Q: A tryptophan sits among the arginines and lysines of this mostly helical site on a pyrin domain-containing protein from the carp Cyprinus carpio. How does an antibody Fv meet that surface?

The target sequence is: MAYVSEQHLAALDDLDTDKLKRFKWRLKNHYCLSSAALEKADAPDTVDLMMKRFGPEEAVKISVEILRKMNQNHVAEQLEDKHKQTGNRLMLKLSL

The starting Fv is: VH: QVQLVQSGAEVKKPGASVKVSCKASGYTDTIYAINWVRQAPGQGLEWMGLILFKFGPTNYAQKLQGRVTMTTDTSTSTAYMELRSLRSDDTAVYYCARTDSSYSFAYWGQGTLVTVSS VL: DIQMTQSPSSLSASVGDRVTITCKASQNIGDDLGWYQQKPGKAPKRLIYSASNLQSGVPSRFSGSGSGTEFTLTISNLQPEDFATYYCQQSFDQPSTFGQGTKLEIK

The two are predicted to dock like this:
């Protein structure tokens, strides 16, 4: 969970201020995440709000989709790939 | 492939309520919204609101606020739209539609005719 | 709310014709526009997403263009199955809104 949050934050940290504003706008309009806290949120705050609302798995999926819609495809692909790798490592740990 | 199958036609009296179901099958990712759209006879398409399957939050069209409730049952992959205090001008075909990553409506249910008459 | 205005509201055309349907948004919506075809008694069917992307399985005689406030659906080499009602839809802001429709009739 903490490792997933760090990967998620790294992706949003790649966004400049204008891109983060557009990212949050998509959260409001297509994912019903609407709060005063989101309006003023920076990247760490946005990740925390998404994790609280959607849980870690869906929060990452939603971020990947928004990033792709914004044509941030490299960032989206990196986040999706790292998220899959984290899931694989956790499954290996649990099987031991 | 995603398929949306809706419940059958209903005839209601003014003042009653109706609850329409929309069962999703095939690849169904919970991050894509189910939207409800209605079409009165001979009229265009009117957006009613949306819901995310797992997360339950809804945004409703302002004109329907207070009369509409949208819910989901994730165990059956079914979305519901309930419209209360029915009036004759609520007579319409009600559609469910699912978004994809473009946020437009990629998949549509077959429609449910709701007739409100005395 | 964002108003979507389609023109014309109806038109008559012959098989083989090229027709153009225009959709105007009351504010800039980027490319958050879809085009739908609806036949009587049927659900709408998406033709175009993100203003210009052709839905898989839709014939290439359909094309979409535009961004911002003005958008065009073009149908080349009209076929008998193309006579239907067409709607544009913005997915930029809630409430999502549709144009009033364009009925395409056989001449």
């Amino acid at each position: 969970m903490a490792y997933v949050s760090e990967q998620h934050l790294a992706a949003l940290d790649d966004l400049d201020t204008d891109k983060l504003k557009r990212f949050k706008w998509r959260l409001k309009n297509h994912y019903c995440l609407s709060s005063a806290a989101l309006e003023k949120a920076d990247a760490p705050d946005t990740v925390d709000l998404m994790m609280k609302r959607f849980g870690p798995e869906e929060a990452v999926k939603i971020s990947v989709e928004i990033l792709r819609k914004m044509n941030q495809n490299h960032v989206a692909e990196q986040l999706e790939d790292k998220h899959k790798q984290t899931g694989n490592r956790l499954m290996l740990k649990l099987s031991l | 492939q995603v398929q949306l199958v809706q419940s059958g036609a209903e005839v209601k009296k003014p003042g009653a309520s109706v609850k329409v179901s929309c069962k999703a099958s095939g690849y169904t990712d919970t991050i894509y919204a189910i939207n409800w759209v209605r079409q009165a006879p001979g009229q265009g398409l009117e957006w009613m609101g949306l819901i995310l399957f797992k997360f339950g939050p809804t945004n409703y069209a302002q004109k329907l606020q207070g009369r509409v409730t949208m819910t989901t049952d994730t165990s059956t992959s079914t979305a519901y739209m309930e419209l209360r205090s029915l009036r004759s001008d609520d007579t319409a075909v009600y559609y469910c539609a699912r978004t994809d990553s473009s946020y437009s409506f990629a998949y549509w249910g077959q429609g449910t005719l709701v007739t409100v008459s005395s | 709310d964002i108003q979507m205005t389609q023109s014309p509201s109806s038109l008559s055309a012959s098989v083989g014709d090229r027709v153009t349907i225009t959709c105007k948004a009351s504010q800039n919506i980027g490319d958050d526009l879809g085009w739908y075809q609806q036949k009587p008694g049927k659900a709408p069917k998406r033709l175009i997403y993100s203003a210009s992307n052709l839905q898989s399985g839709v014939p290439s005689r359909f094309s979409g263009s535009g961004s911002g406030t003005e958008f065009t659906l073009t149908i080349s080499n009209l076929q008998p199955e193309d006579f239907a009602t067409y709607y544009c839809q913005q997915s930029f802001d809630q409430p999502s809104t549709f144009g009033q429709g364009t009925k395409l009739e056989i001449k």

A: The tryptophan, target W25, lies against VL F92. VL D31 and D32 form salt bridges with target K69, and VL D32 also pairs with target R26. VH Y103 rests among target R26, H30, Y31 and K69, while CDR-H2 covers target Y31, C32, R53, F54 and E58. Numbering is sequential along each chain. All structures here, and all judgments of whether a mutation helps, hurts or preserves binding, are computed rather than measured. Each variant is built on and compared with the parent, the best design so far.

Q: Were the binder to carry VH D29R and VL F92L, how would it fare?

A: Likely far worse than the parent. VH D29, in CDR-H1, pairs with target K61, so arginine would put like charges together. Leucine at VL 92, in CDR-L3, would offer target W25 no aromatic ring. The variant cannot be placed reliably on the target, so both explanations are inferences, and neither mutation can be singled out.

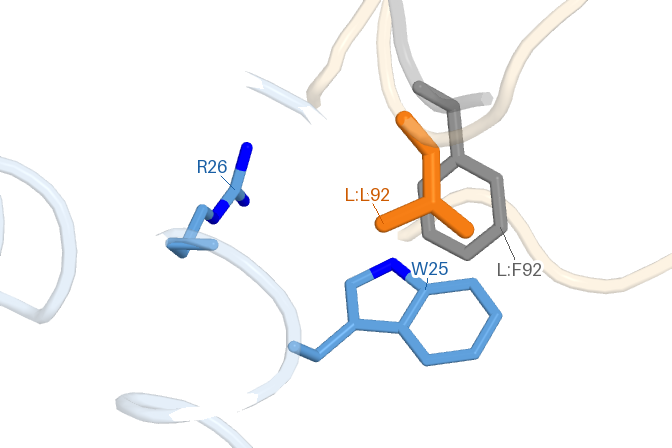
VL F92L is shown near target W25 and R26, with the old side chain gray, the new one orange and target residues blue. Here and below, any dashes link polar atoms that lie close in one sampled model; some don't hold up in repeat predictions, and the text doesn't count them.

Q: Would a variant with VH T30G and VH L52Q be a stronger or a weaker candidate?

A: Much weaker, the prediction suggests, with no dependable bound arrangement. In the parent, VH T30 only grazes target E58, while VH L52 in CDR-H2 lies against target Y31. Glutamine may be too polar for that aromatic neighbor, and glycine may loosen CDR-H1.

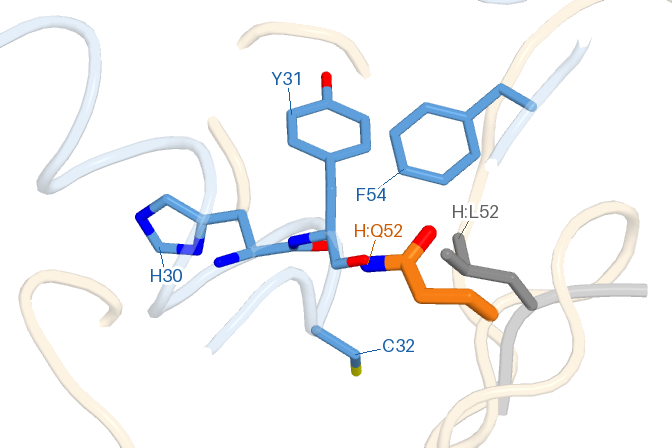
VH L52Q is laid onto the parent's pose, beside target H30, Y31, C32 and F54.

Q: Do VL F92L and VL Q94Y confer improved recognition?

A: No, predicted recognition worsens sharply. These CDR-L3 mutations replace the ring against target W25 and the glutamine that hydrogen-bonds to the backbone of target N29. Where the new side chains would sit is uncertain. Both variants containing VL F92L fare badly, which casts suspicion on it without isolating it.

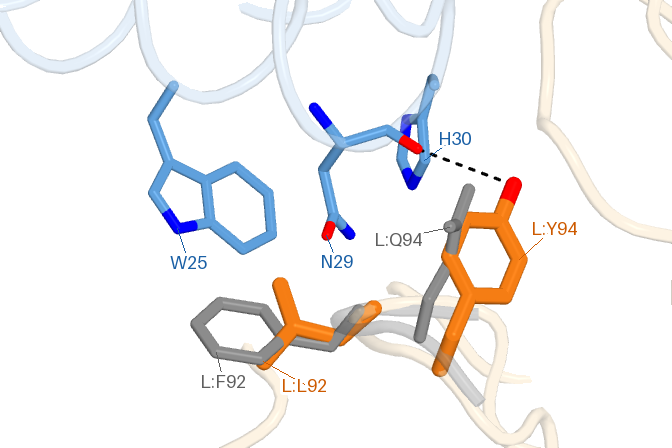
VL F92L and Q94Y appear with target W25, N29 and H30.

Q: Is the effect of VH N59G on affinity positive, negative or null?

A: Strongly negative, as predicted. VH N59 in CDR-H2 only brushes target K28 and C32, yet the variant has no convincing placement. Such light contacts do not explain the loss; perhaps glycine makes this stretch of backbone too flexible.

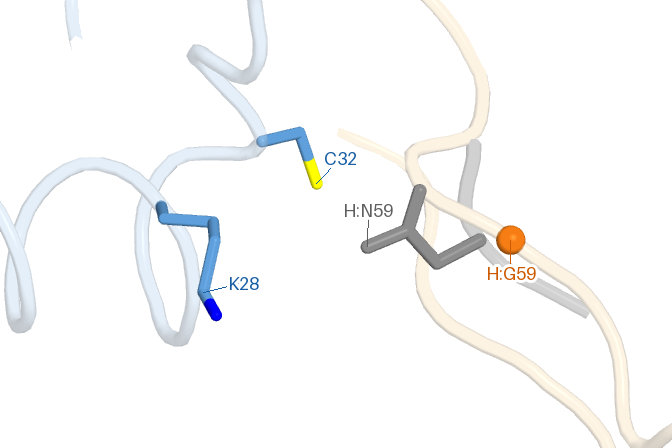
VH N59G is laid onto the parent's pose, near target K28 and C32.

Q: Is VH P57K with VL D32G an upgrade over the parent?

A: No, it is predicted to be a large downgrade. VH P57 in CDR-H2 sits against target C32 and R53, and VL D32 in CDR-L1 bridges to target R26 and K69. No trustworthy complex emerges, but putting lysine beside an arginine and removing a well-paired acid could each be costly.

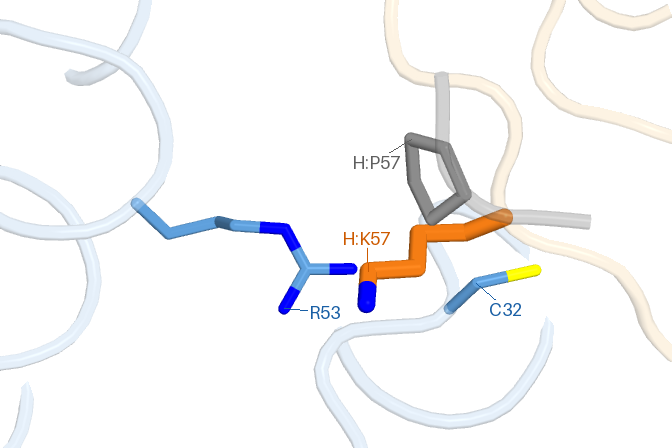
VH P57K is shown with target C32 and R53.

Q: How would the binder fare with VH T30K alone?

A: Likely worse than the parent, which is still the starting design. The threonine's faint contact with target E58 gives way to a faint lysine contact with target E65, and VH Y103 loses its packing against target R26. The added charge forms no salt bridge, so it may offer nothing to offset that shift.

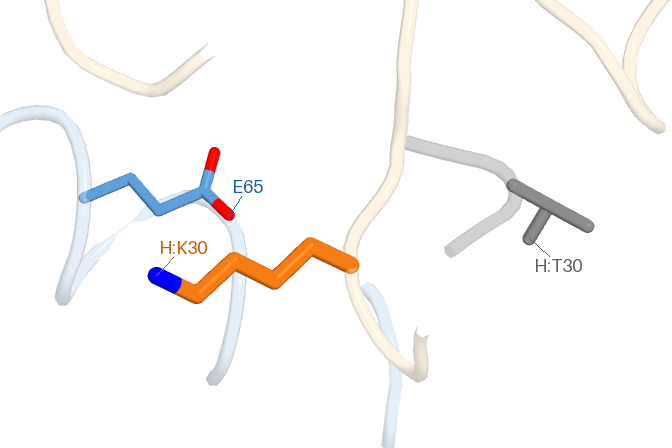
VH T30K is shown near target E65, with the old binder laid onto the new pose.

Q: Would the VH P57L variant be a stronger or a weaker candidate?

A: Stronger, by the prediction, and it becomes the parent. Leucine keeps the proline's contacts with target C32 and R53, and VH L52 now reaches target C32 too, although VH F55 loses a backbone hydrogen bond to target R53. A better nonpolar fit around the cysteine plausibly outweighs that loss.

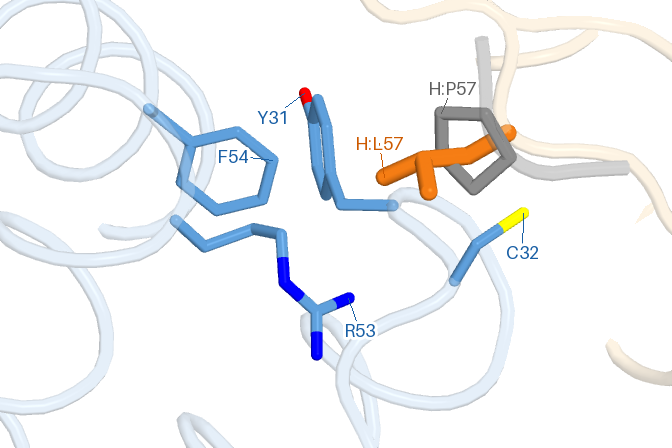
VH P57L appears with target Y31, C32, R53 and F54.

Q: Do VL G30E and VL Q94K improve recognition?

A: Yes, predicted recognition improves, and both join VH P57L in the parent. VL G30 in CDR-L1 has no lasting target contact, whereas glutamate forms salt bridges with target R22 and R26. Lysine at VL 94 gives up the hydrogen bond to the backbone of target N29 and only skims target K28 and N29. The new charge pairing is the likelier source of the gain, though the mutations are not separated.

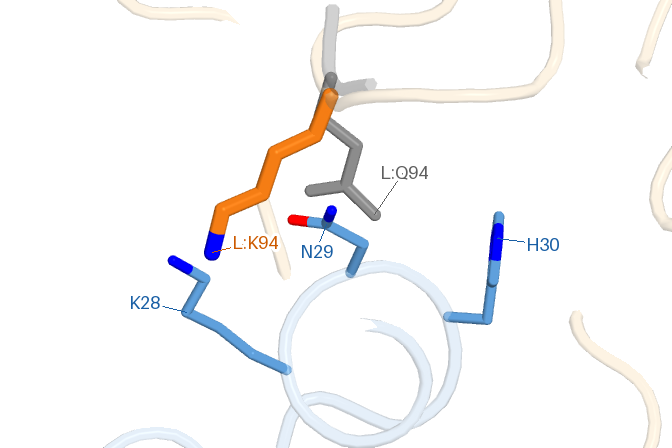
VL Q94K is shown beside target K28, N29 and H30.

Q: Is the effect of VH Y32F with VH A33T positive, negative or null?

A: About null for predicted affinity, so the parent stays. In this parent, VH Y32 only grazes target E65, and phenylalanine makes no consistent contact. Threonine at VH 33 just reaches target H30, which alanine does not. VH I31 gains contact with target Y31 while VH L52 loses target C32, so these small shifts may cancel.

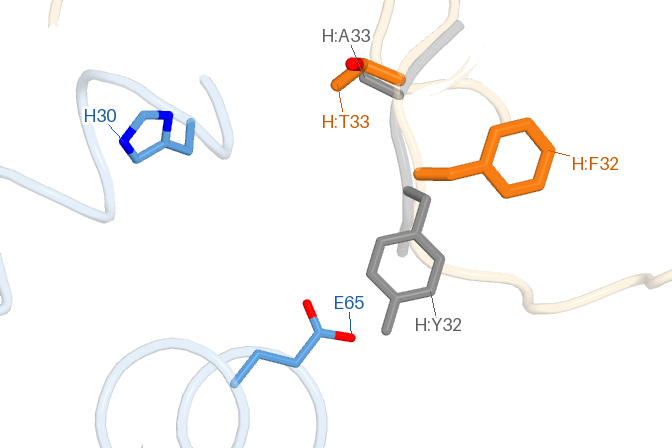
VH Y32F and A33T appear with target H30 and E65.

Q: Is VL F92E an upgrade for binding?

A: No, it is a predicted downgrade. Glutamate stays against target W25 and adds salt bridges to target R22 and R26. Elsewhere, VH Y103 gains contact with target R26 but loses its hydrogen bond to target Y31, and VH K54 loses packing against target E58. The arginines already have acidic partners, so another may add too little to repay the loss of a ring beside the tryptophan.

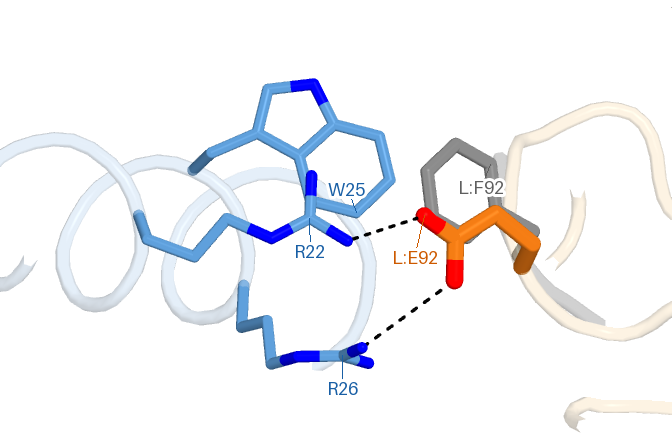
VL F92E is shown with target R22, W25 and R26.

Q: Were the binder to carry VH A33T and VL S52T, how would it fare?

A: Likely on par with the parent, and neither mutation is kept. VL 52, in CDR-L2, has no stable contact as serine or threonine. VH T33 again brushes target H30, VH I31 trades target K61 for Y31, and VH L52 loses target C32. This looks like a rearrangement with no net benefit.

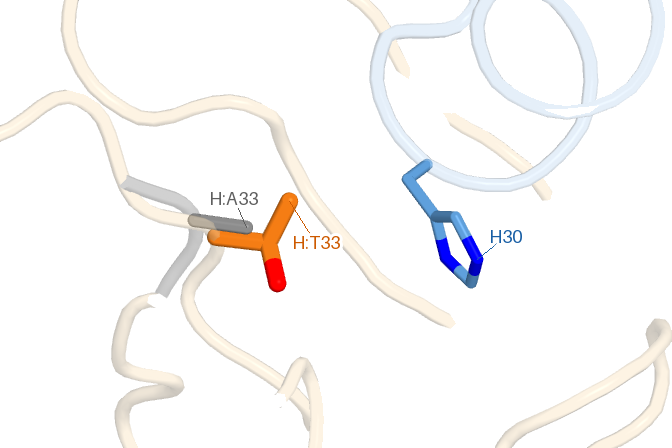
VH A33T is shown near target H30.

Q: Would VH T30K with VH Y103Q make a stronger or a weaker candidate?

A: A much weaker one is expected. Glutamine in CDR-H3 keeps the contact with target H30 and the hydrogen bond to target Y31, but loses the tyrosine's packing against target Y31 and K69. VH K30 finds no steady partner. VL S91 gains a backbone hydrogen bond to target H30, while VH L52 and K54 lose packing against target C32 and E58, respectively. The missing ring probably matters, though VH T30K is also unfavorable alone.

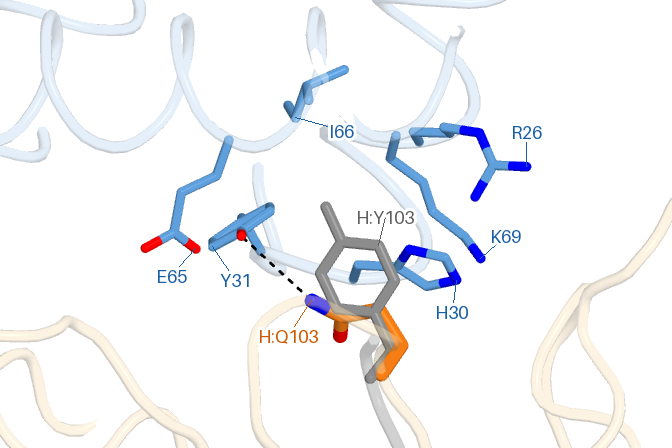
VH Y103Q appears among target R26, H30, Y31, E65, I66 and K69.

Q: Do VH N59V and VL D32E confer improved recognition?

A: No, recognition is predicted to worsen. Valine, like asparagine, only skims target C32. The longer acid at VL 32 keeps the salt bridge to target R26 and gains a hydrogen bond to target H30, but now lies against target K69 without pairing with its charge. VL K94 also gains a hydrogen bond to the backbone of target N29. Aspartate's reach may suit this spot better, or VH 59 may need its asparagine.

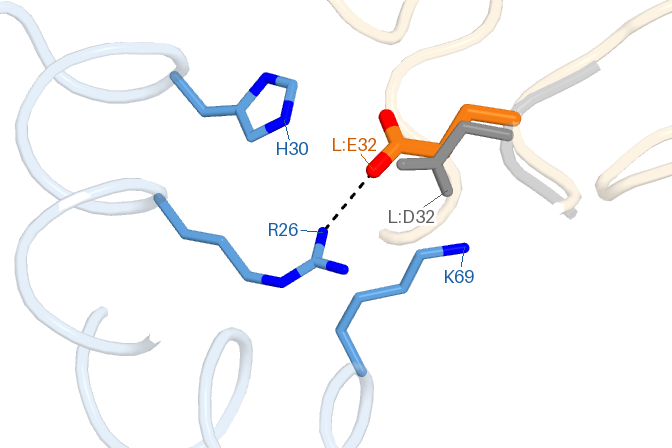
VL D32E is shown with target R26, H30 and K69.

Q: What is the effect of VH L57T with VL D32S on affinity?

A: The computed effect is strongly negative. Threonine hardly reaches target C32 and R53, where leucine fits closely. Serine loses the salt bridges to target R26 and K69, and those from VL E30 to target R22 and VL D31 to target K69 also disappear. VL D32 may help position the whole acidic loop, although either mutation could contribute to the drop.

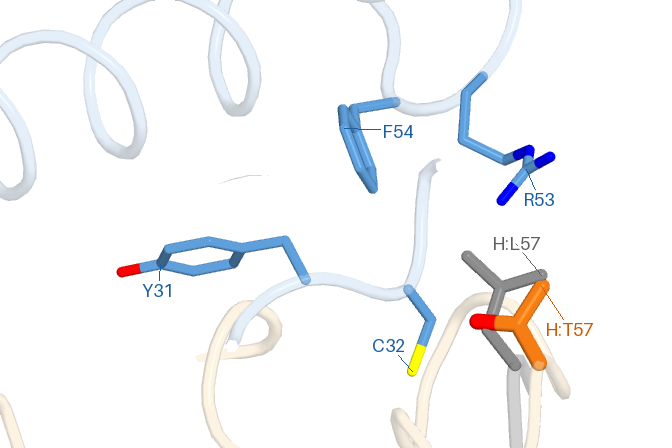
VH L57T appears with target Y31, C32, R53 and F54.

Q: Is VH A33T by itself an upgrade?

A: No, it is predicted to be a sideways move, and the parent stays. Threonine adds a light touch on target H30. VH I31 exchanges target K61 for Y31, and VH L52 exchanges target C32 for F54. As in the paired variants, this CDR-H1 position seems to tolerate threonine without profiting from it.

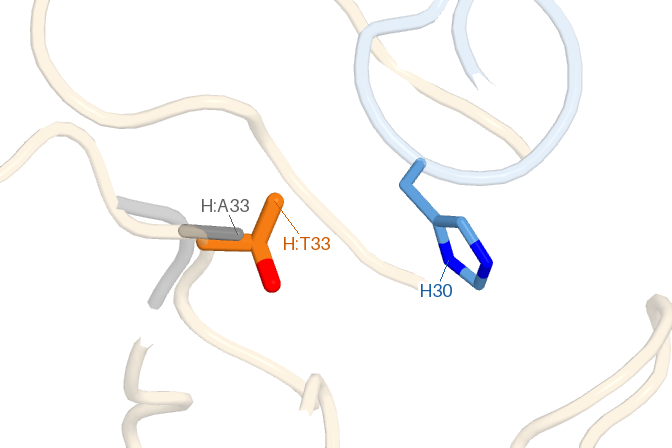
VH A33T is drawn beside target H30.

Q: How would the binder fare with VH Y103G?

A: Likely far worse than the parent. Glycine removes the ring that lies against target H30, Y31 and K69, along with the side chain's ability to hydrogen-bond, and no reliable bound structure results. Together with the glutamine variant, this suggests that the position needs aromatic bulk.

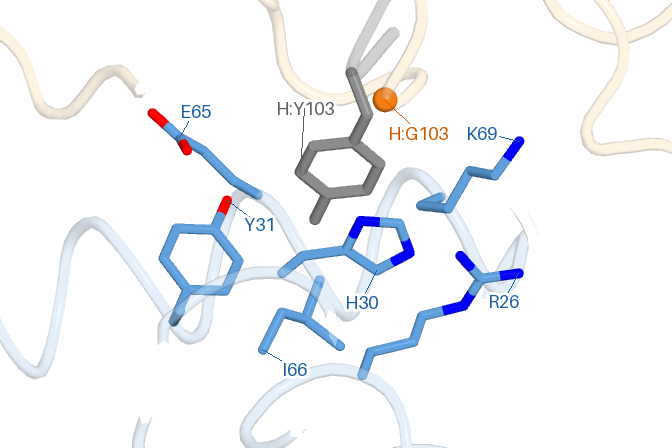
VH Y103G is shown among target R26, H30, Y31, E65, I66 and K69.

Q: Which design comes out best overall?

A: The one carrying VH P57L, VL G30E and VL Q94K. It is predicted to bind better than the start, with moderate confidence in the modelled interface.

Its sequence is: VH: QVQLVQSGAEVKKPGASVKVSCKASGYTDTIYAINWVRQAPGQGLEWMGLILFKFGLTNYAQKLQGRVTMTTDTSTSTAYMELRSLRSDDTAVYYCARTDSSYSFAYWGQGTLVTVSS VL: DIQMTQSPSSLSASVGDRVTITCKASQNIEDDLGWYQQKPGKAPKRLIYSASNLQSGVPSRFSGSGSGTEFTLTISNLQPEDFATYYCQQSFDKPSTFGQGTKLEIK

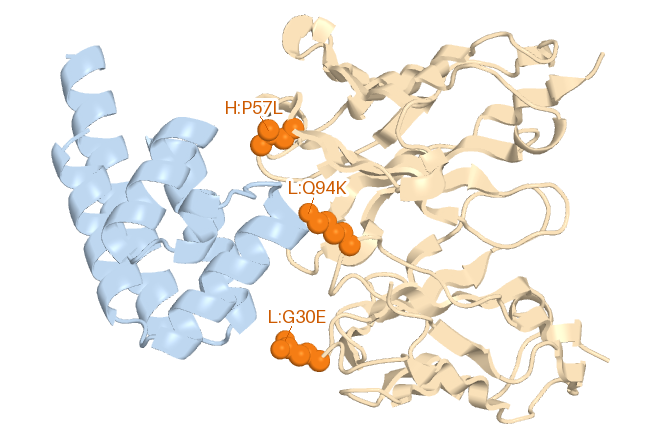
The whole final complex shows the target in pale blue and the binder in pale orange, with side chains that differ from the start as orange spheres.

Q: What does this target want from a binder?

A: The predictions favor an acidic CDR-L1 facing target R22, R26 and K69, with glutamate at VL 30 and aspartates at VL 31 and 32. They favor aromatic rings at VL 92, against target W25, and at VH 103, among target H30, Y31 and K69. Around target C32 they favor nonpolar side chains, with leucine at VH 57 and probably at VH 52. VH I31, K54 and F55 complete the interface around target E58, though, like VL D31, they are never varied.

They disfavor glycine at VH 59 or 103, lysine at VH 30, and trading the ring at VL 92 for another acid. Paired mutations also argue, less directly, against polar residues at VH 52 or 57 and against replacing VL D32. New salt bridges appear most useful where they leave the existing aromatic contacts intact.